# Nanobody mutations against a Rieske 2Fe-2S domain protein

Target, a Rieske 2Fe-2S domain-containing protein from a Deltaproteobacteria bacterium: MRKKSPQQRVKSEDIPEGGMTTTKAGTREILLARVDGKIYAIDNACGHSGYPLHKGTLDGYVVTCGWHDARFDVRSGAVLSPGRDLKPIKRFRVVDADDGTIKIGEEK

Starting binder, a 125-residue nanobody (VHH): QVQLVESGGGLVQAGGSLRLACIASGRNTDFDAMAWFRQAPGKEREFVAAILLDGDITYYGESVKGRFTISRDNAKNTVYLQMNRLKPEDTAVYFCAAVRILSGSVLEAKYYDFWGQGTQVTVSS

Modelled complex:
């Protein structure tokens, strides 16, 4: 596993249950969401529009994009909106560092 | 060359249970997702359930949520559909489907490349 880009580190405790925030890994903006105690990480860009997903809503595992109401599962990046021709969103491994911050690994 | 073979269909009274199995075989069965769809006479094919094989994340159609459970055998390329509290409205041919690289919504049949022949489930009142 290779990680060359600097990451903006976020404290795990700063993400409340049902909350969303973002961090950066190189030039990529990553959505972080806490659901049932676990933090999930996906690309923050909504489909072909690029609208920032963290500005939408999170209900359970489902993030809804505020632009066109496209829905994605934060665990897998899966598309839950039929008829939109959207691709699954890239997801990332989340690792809790010893200092209480979140480190983003690579994952498909 | 991939083959999907369903089994476990049949006739059952309302309130009863059935368990469907789908066995995937062939050269490359490394799928992103496997799913069940169903089609009743005169109706369009309906999404029933799907499982993402990385992490075993599951999705259900609204009409079956809470009654049906999709699962898989970790040792084999077999996916199951446990169907509880069956209703006459569940009567349909149930199709197993799979895809190697999911390029769209997990809920839509058009993104699944491999299909079984289907198994009939009939729920009598």
């Amino acid at each position: 596993m290779r990680k060359k880009s600097p990451q903006q580190r976020v404290k795990s405790e700063d993400i409340p249950e049902g909350g969303m925030t973002t961090t950066k890994a190189g030039t990529r903006e990553i959505l972080l969401a806490r659901v049932d105690g676990k933090i999930y990480a996906i690309d923050n860009a909504c489909g072909h529009s690029g609208y920032p997903l963290h500005k939408g809503t999170l209900d359970g595992y489902v993030v809804t994009c505020g632009w066109h109401d496209a829905r994605f599962d934060v665990r897998s990046g899966a598309v839950l909106s039929p008829g939109r021709d959207l691709k699954p969103i890239k997801r990332f491994r989340v690792v809790d560092a010893d200092d209480g911050t979140i480190k983003i690994g690579e994952e498909k | 060359q991939v083959q999907l073979v369903e089994s476990g269909g049949g006739l059952v009274q309302a309130g009863g249970s059935l368990r469907l199995a789908c066995i995937a075989s062939g050269r490359n069965t490394d799928f992103d997702a496997m799913a069940w769809f169903r089609q009743a006479p005169g109706k369009e094919r309906e999404f029933v359930a799907a499982i993402l094989l990385d992490g075993d994340i599951t999705y259900y159609g609204e009409s079956v949520k809470g009654r049906f459970t999709i699962s898989r055998d970790n040792a084999k390329n077999t996916v199951y559909l446990q169907m509880n509290r069956l209703k006459p409205e569940d009567t349909a041919v149930y199709f197993c489907a799979a895809v190697r690289i999911l390029s769209g919504s997990v809920l839509e049949a058009k993104y699944y490349d491999f299909w079984g022949q289907g198994t009939q489930v009939t729920v009598s009142s």

The site comprised target strand residue D73 and loop residues R75, S76, A78–G83, D85–P88 and R91. The binder's CDR2 initially met D73, R75, S76, L80 and R91, while its CDR3 ran along V79–G83. Numbering is sequential along each chain, not by an antibody scheme.

All structures and mutation effects were computed, and none was measured. Each round mutated the incumbent, the best binder so far.

## Round 1: L107→M

Model output for L107→M indicated impaired binding. In CDR3, leucine had rested against target L80 and P82, whereas methionine kept only L80. The flexible, unbranched chain may have filled this nonpolar patch less well.

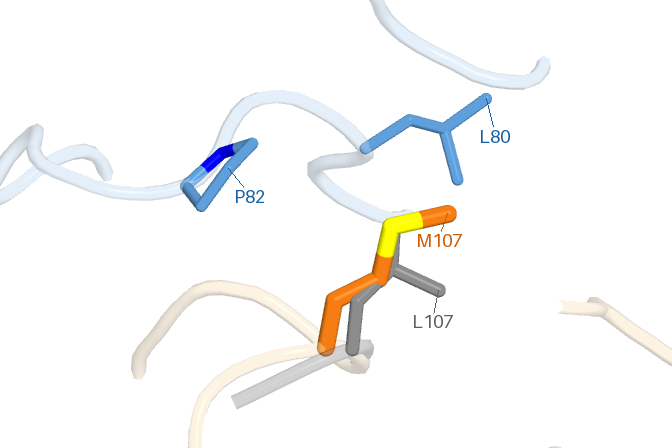
L107→M near target L80 and P82, with the old side chain gray, the new one orange and target residues blue. Each close-up shows one of several predicted models, with close polar atoms joined by dashes; the text counts only contacts that most of the models share.

## Round 2: I57→E + L107→E

Given I57→E + L107→E, the model expected greatly diminished binding, and it could not place the binder reliably. CDR2's I57 had lain against target R75 and S76, and L107 against L80 and P82. Putting charges at these packing positions was probably costly, though their effects could not be separated.

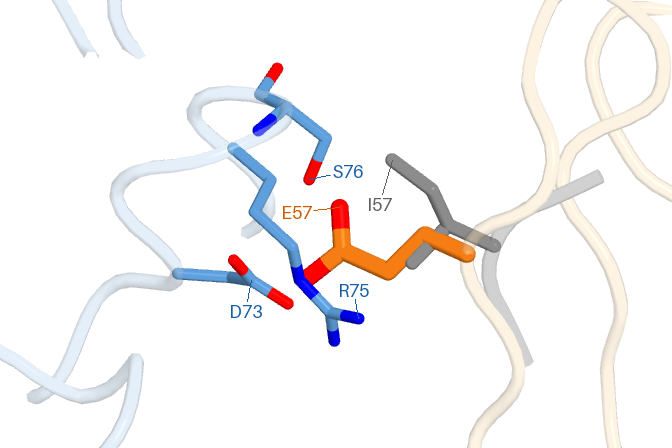
I57→E near target D73, R75 and S76, overlaid on the earlier pose.

## Round 3: T58→W

With T58→W, the binder's predicted hold loosened. This CDR2 threonine had only grazed target R75, and tryptophan found no consistent partner. The contacts left the loss unexplained.

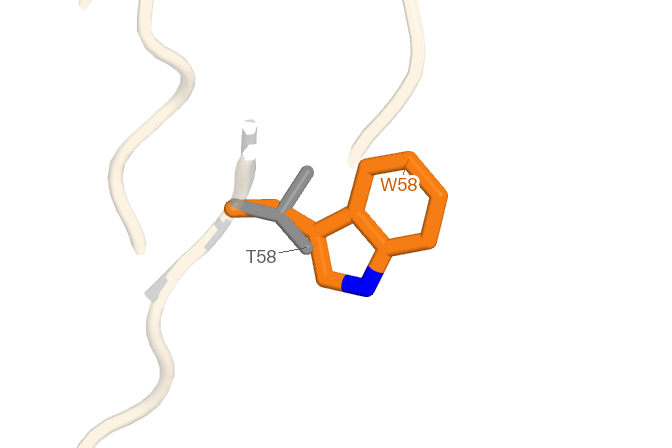
T58→W, with no target residue close enough to draw.

## Round 4: S105→R + Y111→Q

For the CDR3 pair S105→R + Y111→Q, the model indicated severely impaired binding, with no dependable pose. S105 had nestled against target V79 and hydrogen-bonded to its backbone, while Y111 had just brushed D85. Serine's closer contact made it the likelier source of the loss, but this round could not establish that.

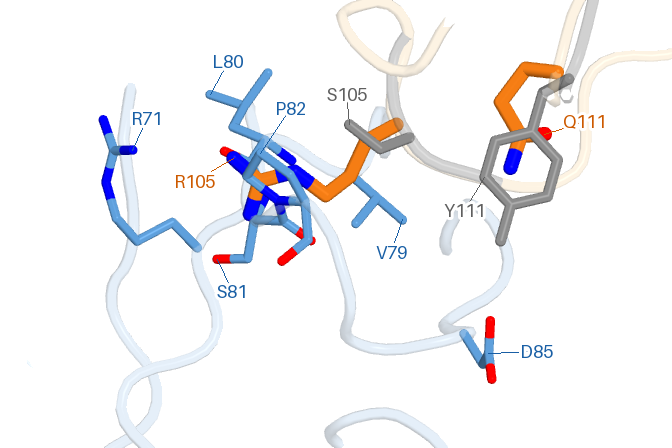
S105→R + Y111→Q near target V79–P82 and D85, overlaid on the earlier pose.

## Round 5: G104→K

Given G104→K, expected binding fell sharply. The CDR3 glycine had skimmed target V79, L86 and P88; lysine touched D85 and L86 and formed a salt bridge with D85. The new contacts did not account for the drop. The loop may have needed glycine's small size or backbone freedom.

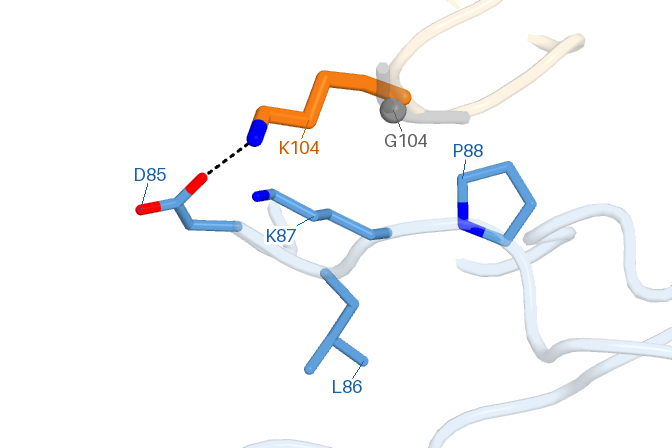
G104→K beside target D85, L86, K87 and P88.

## Round 6: V106→T

With V106→T, the modelled hold weakened. Both residues made a backbone-to-backbone hydrogen bond from CDR3 to target V79, and threonine added another bond to that backbone. Since the side chains are similar in shape, the cost may have come from partly burying a hydroxyl in place of a methyl group.

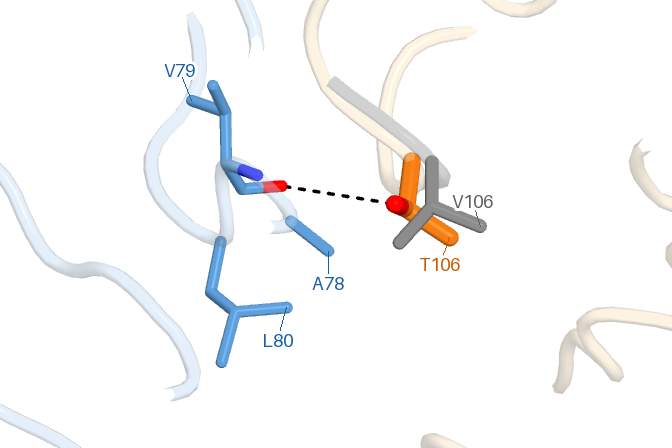
V106→T beside target A78, V79 and L80.

## Round 7: Y59→F

Model output for Y59→F pointed to much poorer binding. The CDR2 tyrosine had hydrogen-bonded to target D73 and S76 while leaning on D73 and L80. Phenylalanine kept the packing and added A78, but lost both bonds. New backbone hydrogen bonds, linking binder D54 with target R91 and binder T58 with target R75, did not compensate, suggesting that the hydroxyl was a key anchor.

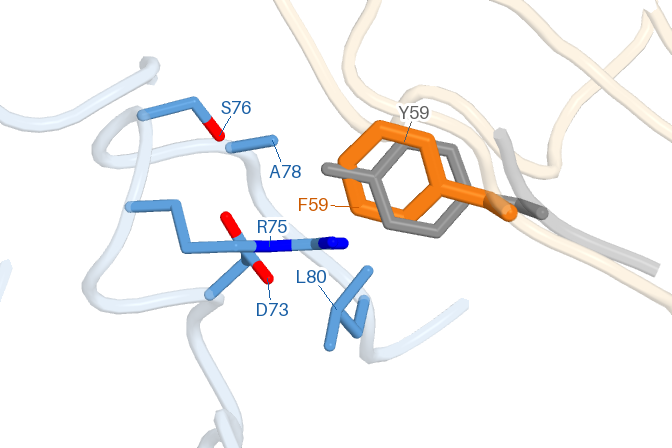
Y59→F among target D73, R75, S76, A78 and L80.

## Round 8: S105→Y

Given S105→Y, the model expected far weaker binding and settled on no clear pose. A bulky ring probably could not fit where serine had bonded to the backbone of target V79.

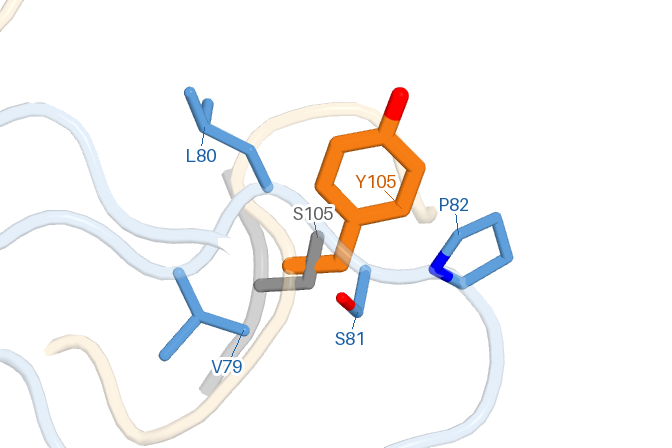
S105→Y near target V79–P82.

## Round 9: D32→S

With D32→S, the predicted hold tightened, and this variant became the incumbent. Neither residue at this CDR1 position touched the target consistently, so the contacts offered no explanation. Removing the charge may have acted indirectly, through the binder's own loops.

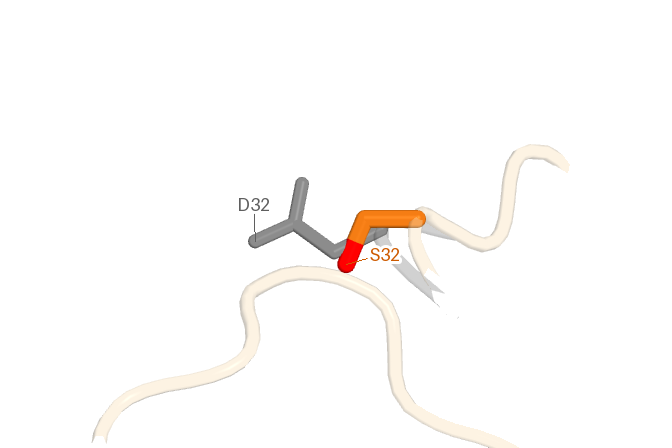
D32→S, with no target residue close enough to draw.

## Round 10: I57→K + Y59→I

Model output for I57→K + Y59→I showed heavily impaired binding and an uncertain placement. Isoleucine at 59 could not reproduce tyrosine's bonds to target D73 and S76, and lysine brought a positive charge to where I57 had contacted target R75. Either could have contributed.

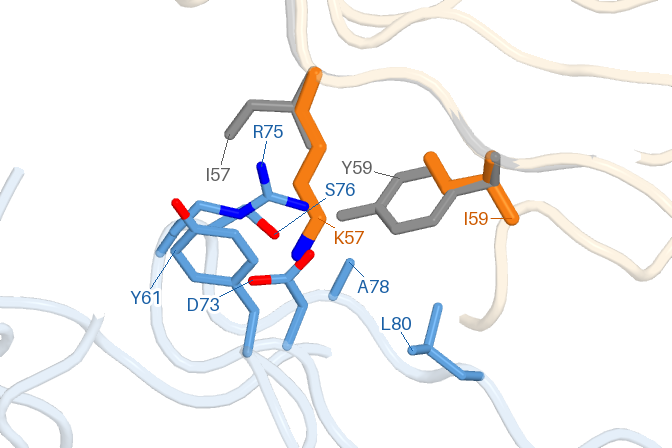
I57→K + Y59→I near target D73, R75, S76 and L80, overlaid on the earlier pose.

## Round 11: S105→R

Given S105→R alone, expected binding was greatly diminished, again without a reliable pose. This mutation could therefore account for round 4 without Y111→Q. Arginine was probably too long to replace serine's close bond to target V79.

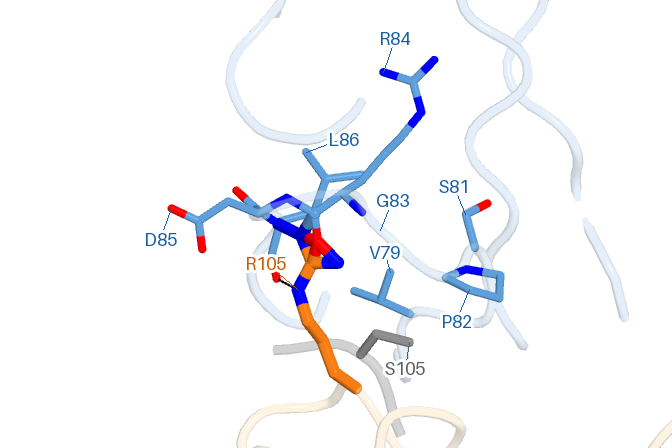
S105→R near target V79 and S81–L86.

## Round 12: S105→L

With S105→L, the modelled hold loosened drastically, and the pose was unresolved. Aromatic, charged and aliphatic replacements had now fared alike. All were larger than serine, so crowding at target V79, loss of the backbone hydrogen bond, or both were plausible causes.

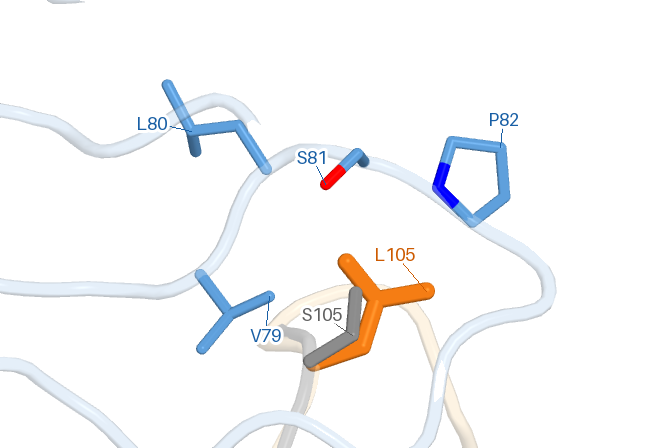
S105→L near target V79–P82.

## Round 13: F31→L

Model output for F31→L indicated essentially unaltered binding. Neither side chain at this CDR1 position had a lasting target contact, consistent with a neutral exchange. The incumbent kept F31.

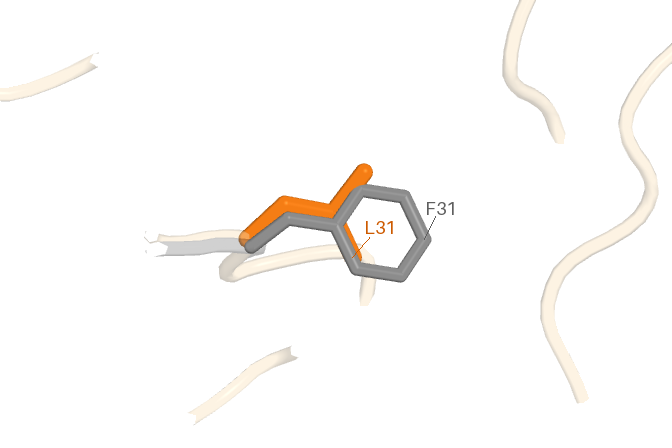
F31→L, with no target residue close enough to draw.

## Round 14: L107→V

Given L107→V, the model expected improved binding, and the mutation joined D32→S in the incumbent. In the D32→S design, leucine had touched only target L80. Valine reached both L80 and P82, and neighboring binder V106 also settled against L80. The shorter branched side chain may have let CDR3 sit more snugly.

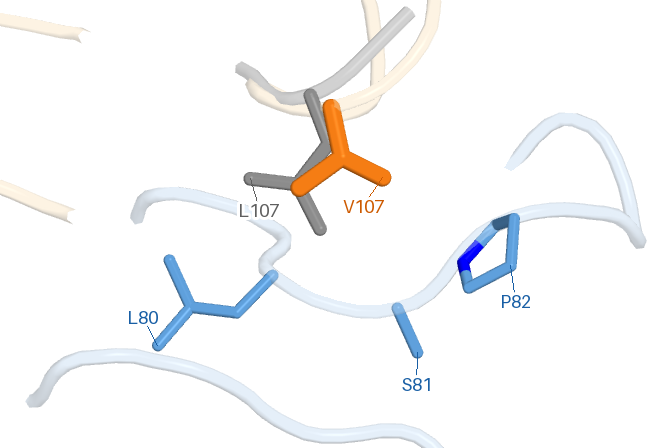
L107→V beside target L80, S81 and P82.

## Round 15: G55→M + I101→G

With G55→M + I101→G, the predicted hold tightened, and both were carried forward. In CDR2, methionine lay against target S76 and R91, where glycine had made no stable contact. CDR3 position 101 had no regular target partner before or after. The added packing was a plausible cause, but glycine could also have relaxed CDR3, and neither mutation was tried alone.

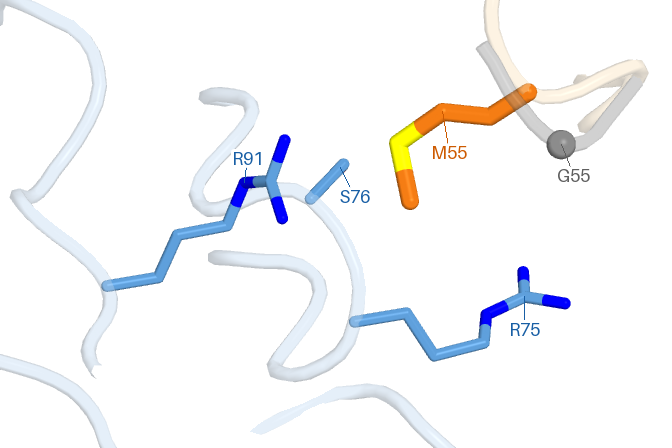
G55→M near target R75, S76 and R91.

## Round 16: Y59→L + E108→I

For Y59→L + E108→I, the model indicated far poorer binding and found no trustworthy pose. Leucine lacked Y59's hydroxyl for target D73 and S76. In CDR3, E108 had rested on target P82 and bonded to the G83 backbone, a bond that isoleucine's side chain could not form. The loss fitted round 7, leaving the share of E108→I unknown.

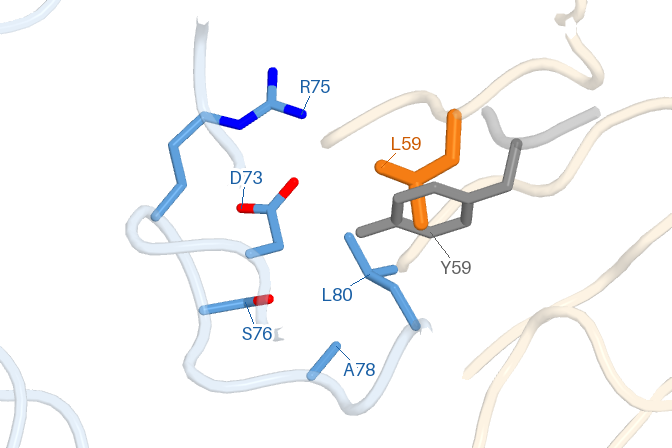
Y59→L near target D73, R75, S76, A78 and L80.

## Round 17: V107→Q

Given V107→Q, expected binding dropped steeply. Glutamine traded valine's packing on target L80 and P82 for a hydrogen bond to the L80 backbone. Binder S105 also lost its bond to V79, and binder E108 came close to the like-charged target D85. The longer, polar side chain apparently unsettled this stretch of CDR3.

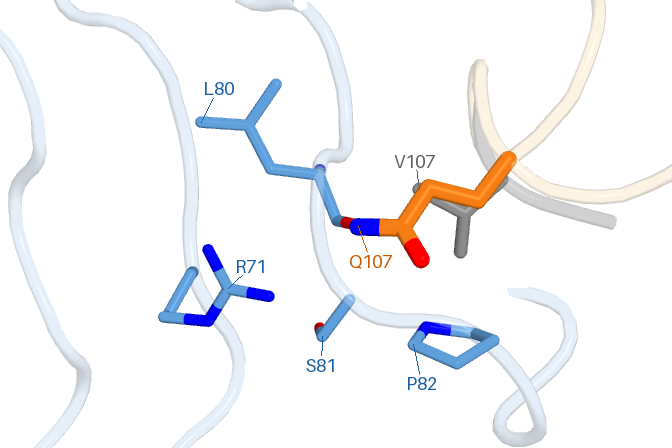
V107→Q near target R71, L80, S81 and P82.

## The final design

The best design came from round 15 and carried D32→S + G55→M + I101→G + L107→V. Its predicted binding was far better than the start's, and its interface was modelled with confidence.

Final sequence: QVQLVESGGGLVQAGGSLRLACIASGRNTDFSAMAWFRQAPGKEREFVAAILLDMDITYYGESVKGRFTISRDNAKNTVYLQMNRLKPEDTAVYFCAAVRGLSGSVVEAKYYDFWGQGTQVTVSS

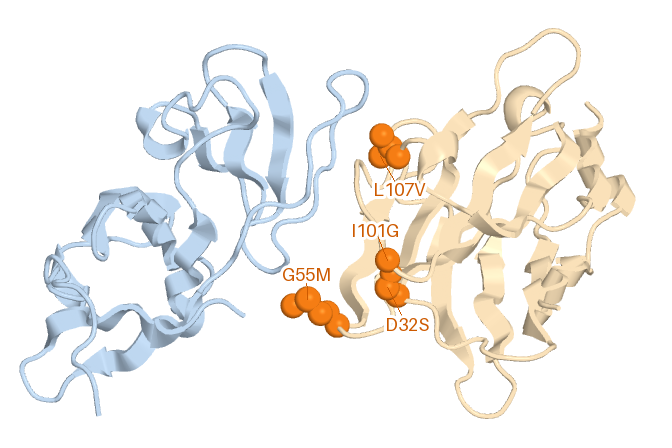
The final complex, with the target pale blue, the binder pale orange and the side chains that differ from the start as orange spheres.

## What this target wants from a binder

In CDR2, the predictions favored tyrosine at 59, with its hydroxyl bonded to target D73 and S76 and its ring against L80. Beside it, I57 packed on target R75 and M55 on S76 and R91, though neither was tested in isolation.

In CDR3, they favored a compact stretch following the target loop: glycine at 104, serine at 105 bonded to the V79 and S81 backbones, and valines at 106 and 107 covering L80 and P82 between them. V106 also paired with the V79 backbone. Binder E108 engaged P82 and G83, while K110 formed a salt bridge and Y111 a hydrogen bond with target D85; their separate contributions were not established.

The predictions argued against removing the hydroxyl at 59, placing large side chains at 104 or 105, and making 106 or 107 polar. A new salt bridge or hydrogen bond at 104, 106 or 107 did not outweigh the apparent preference for small or compact nonpolar residues there.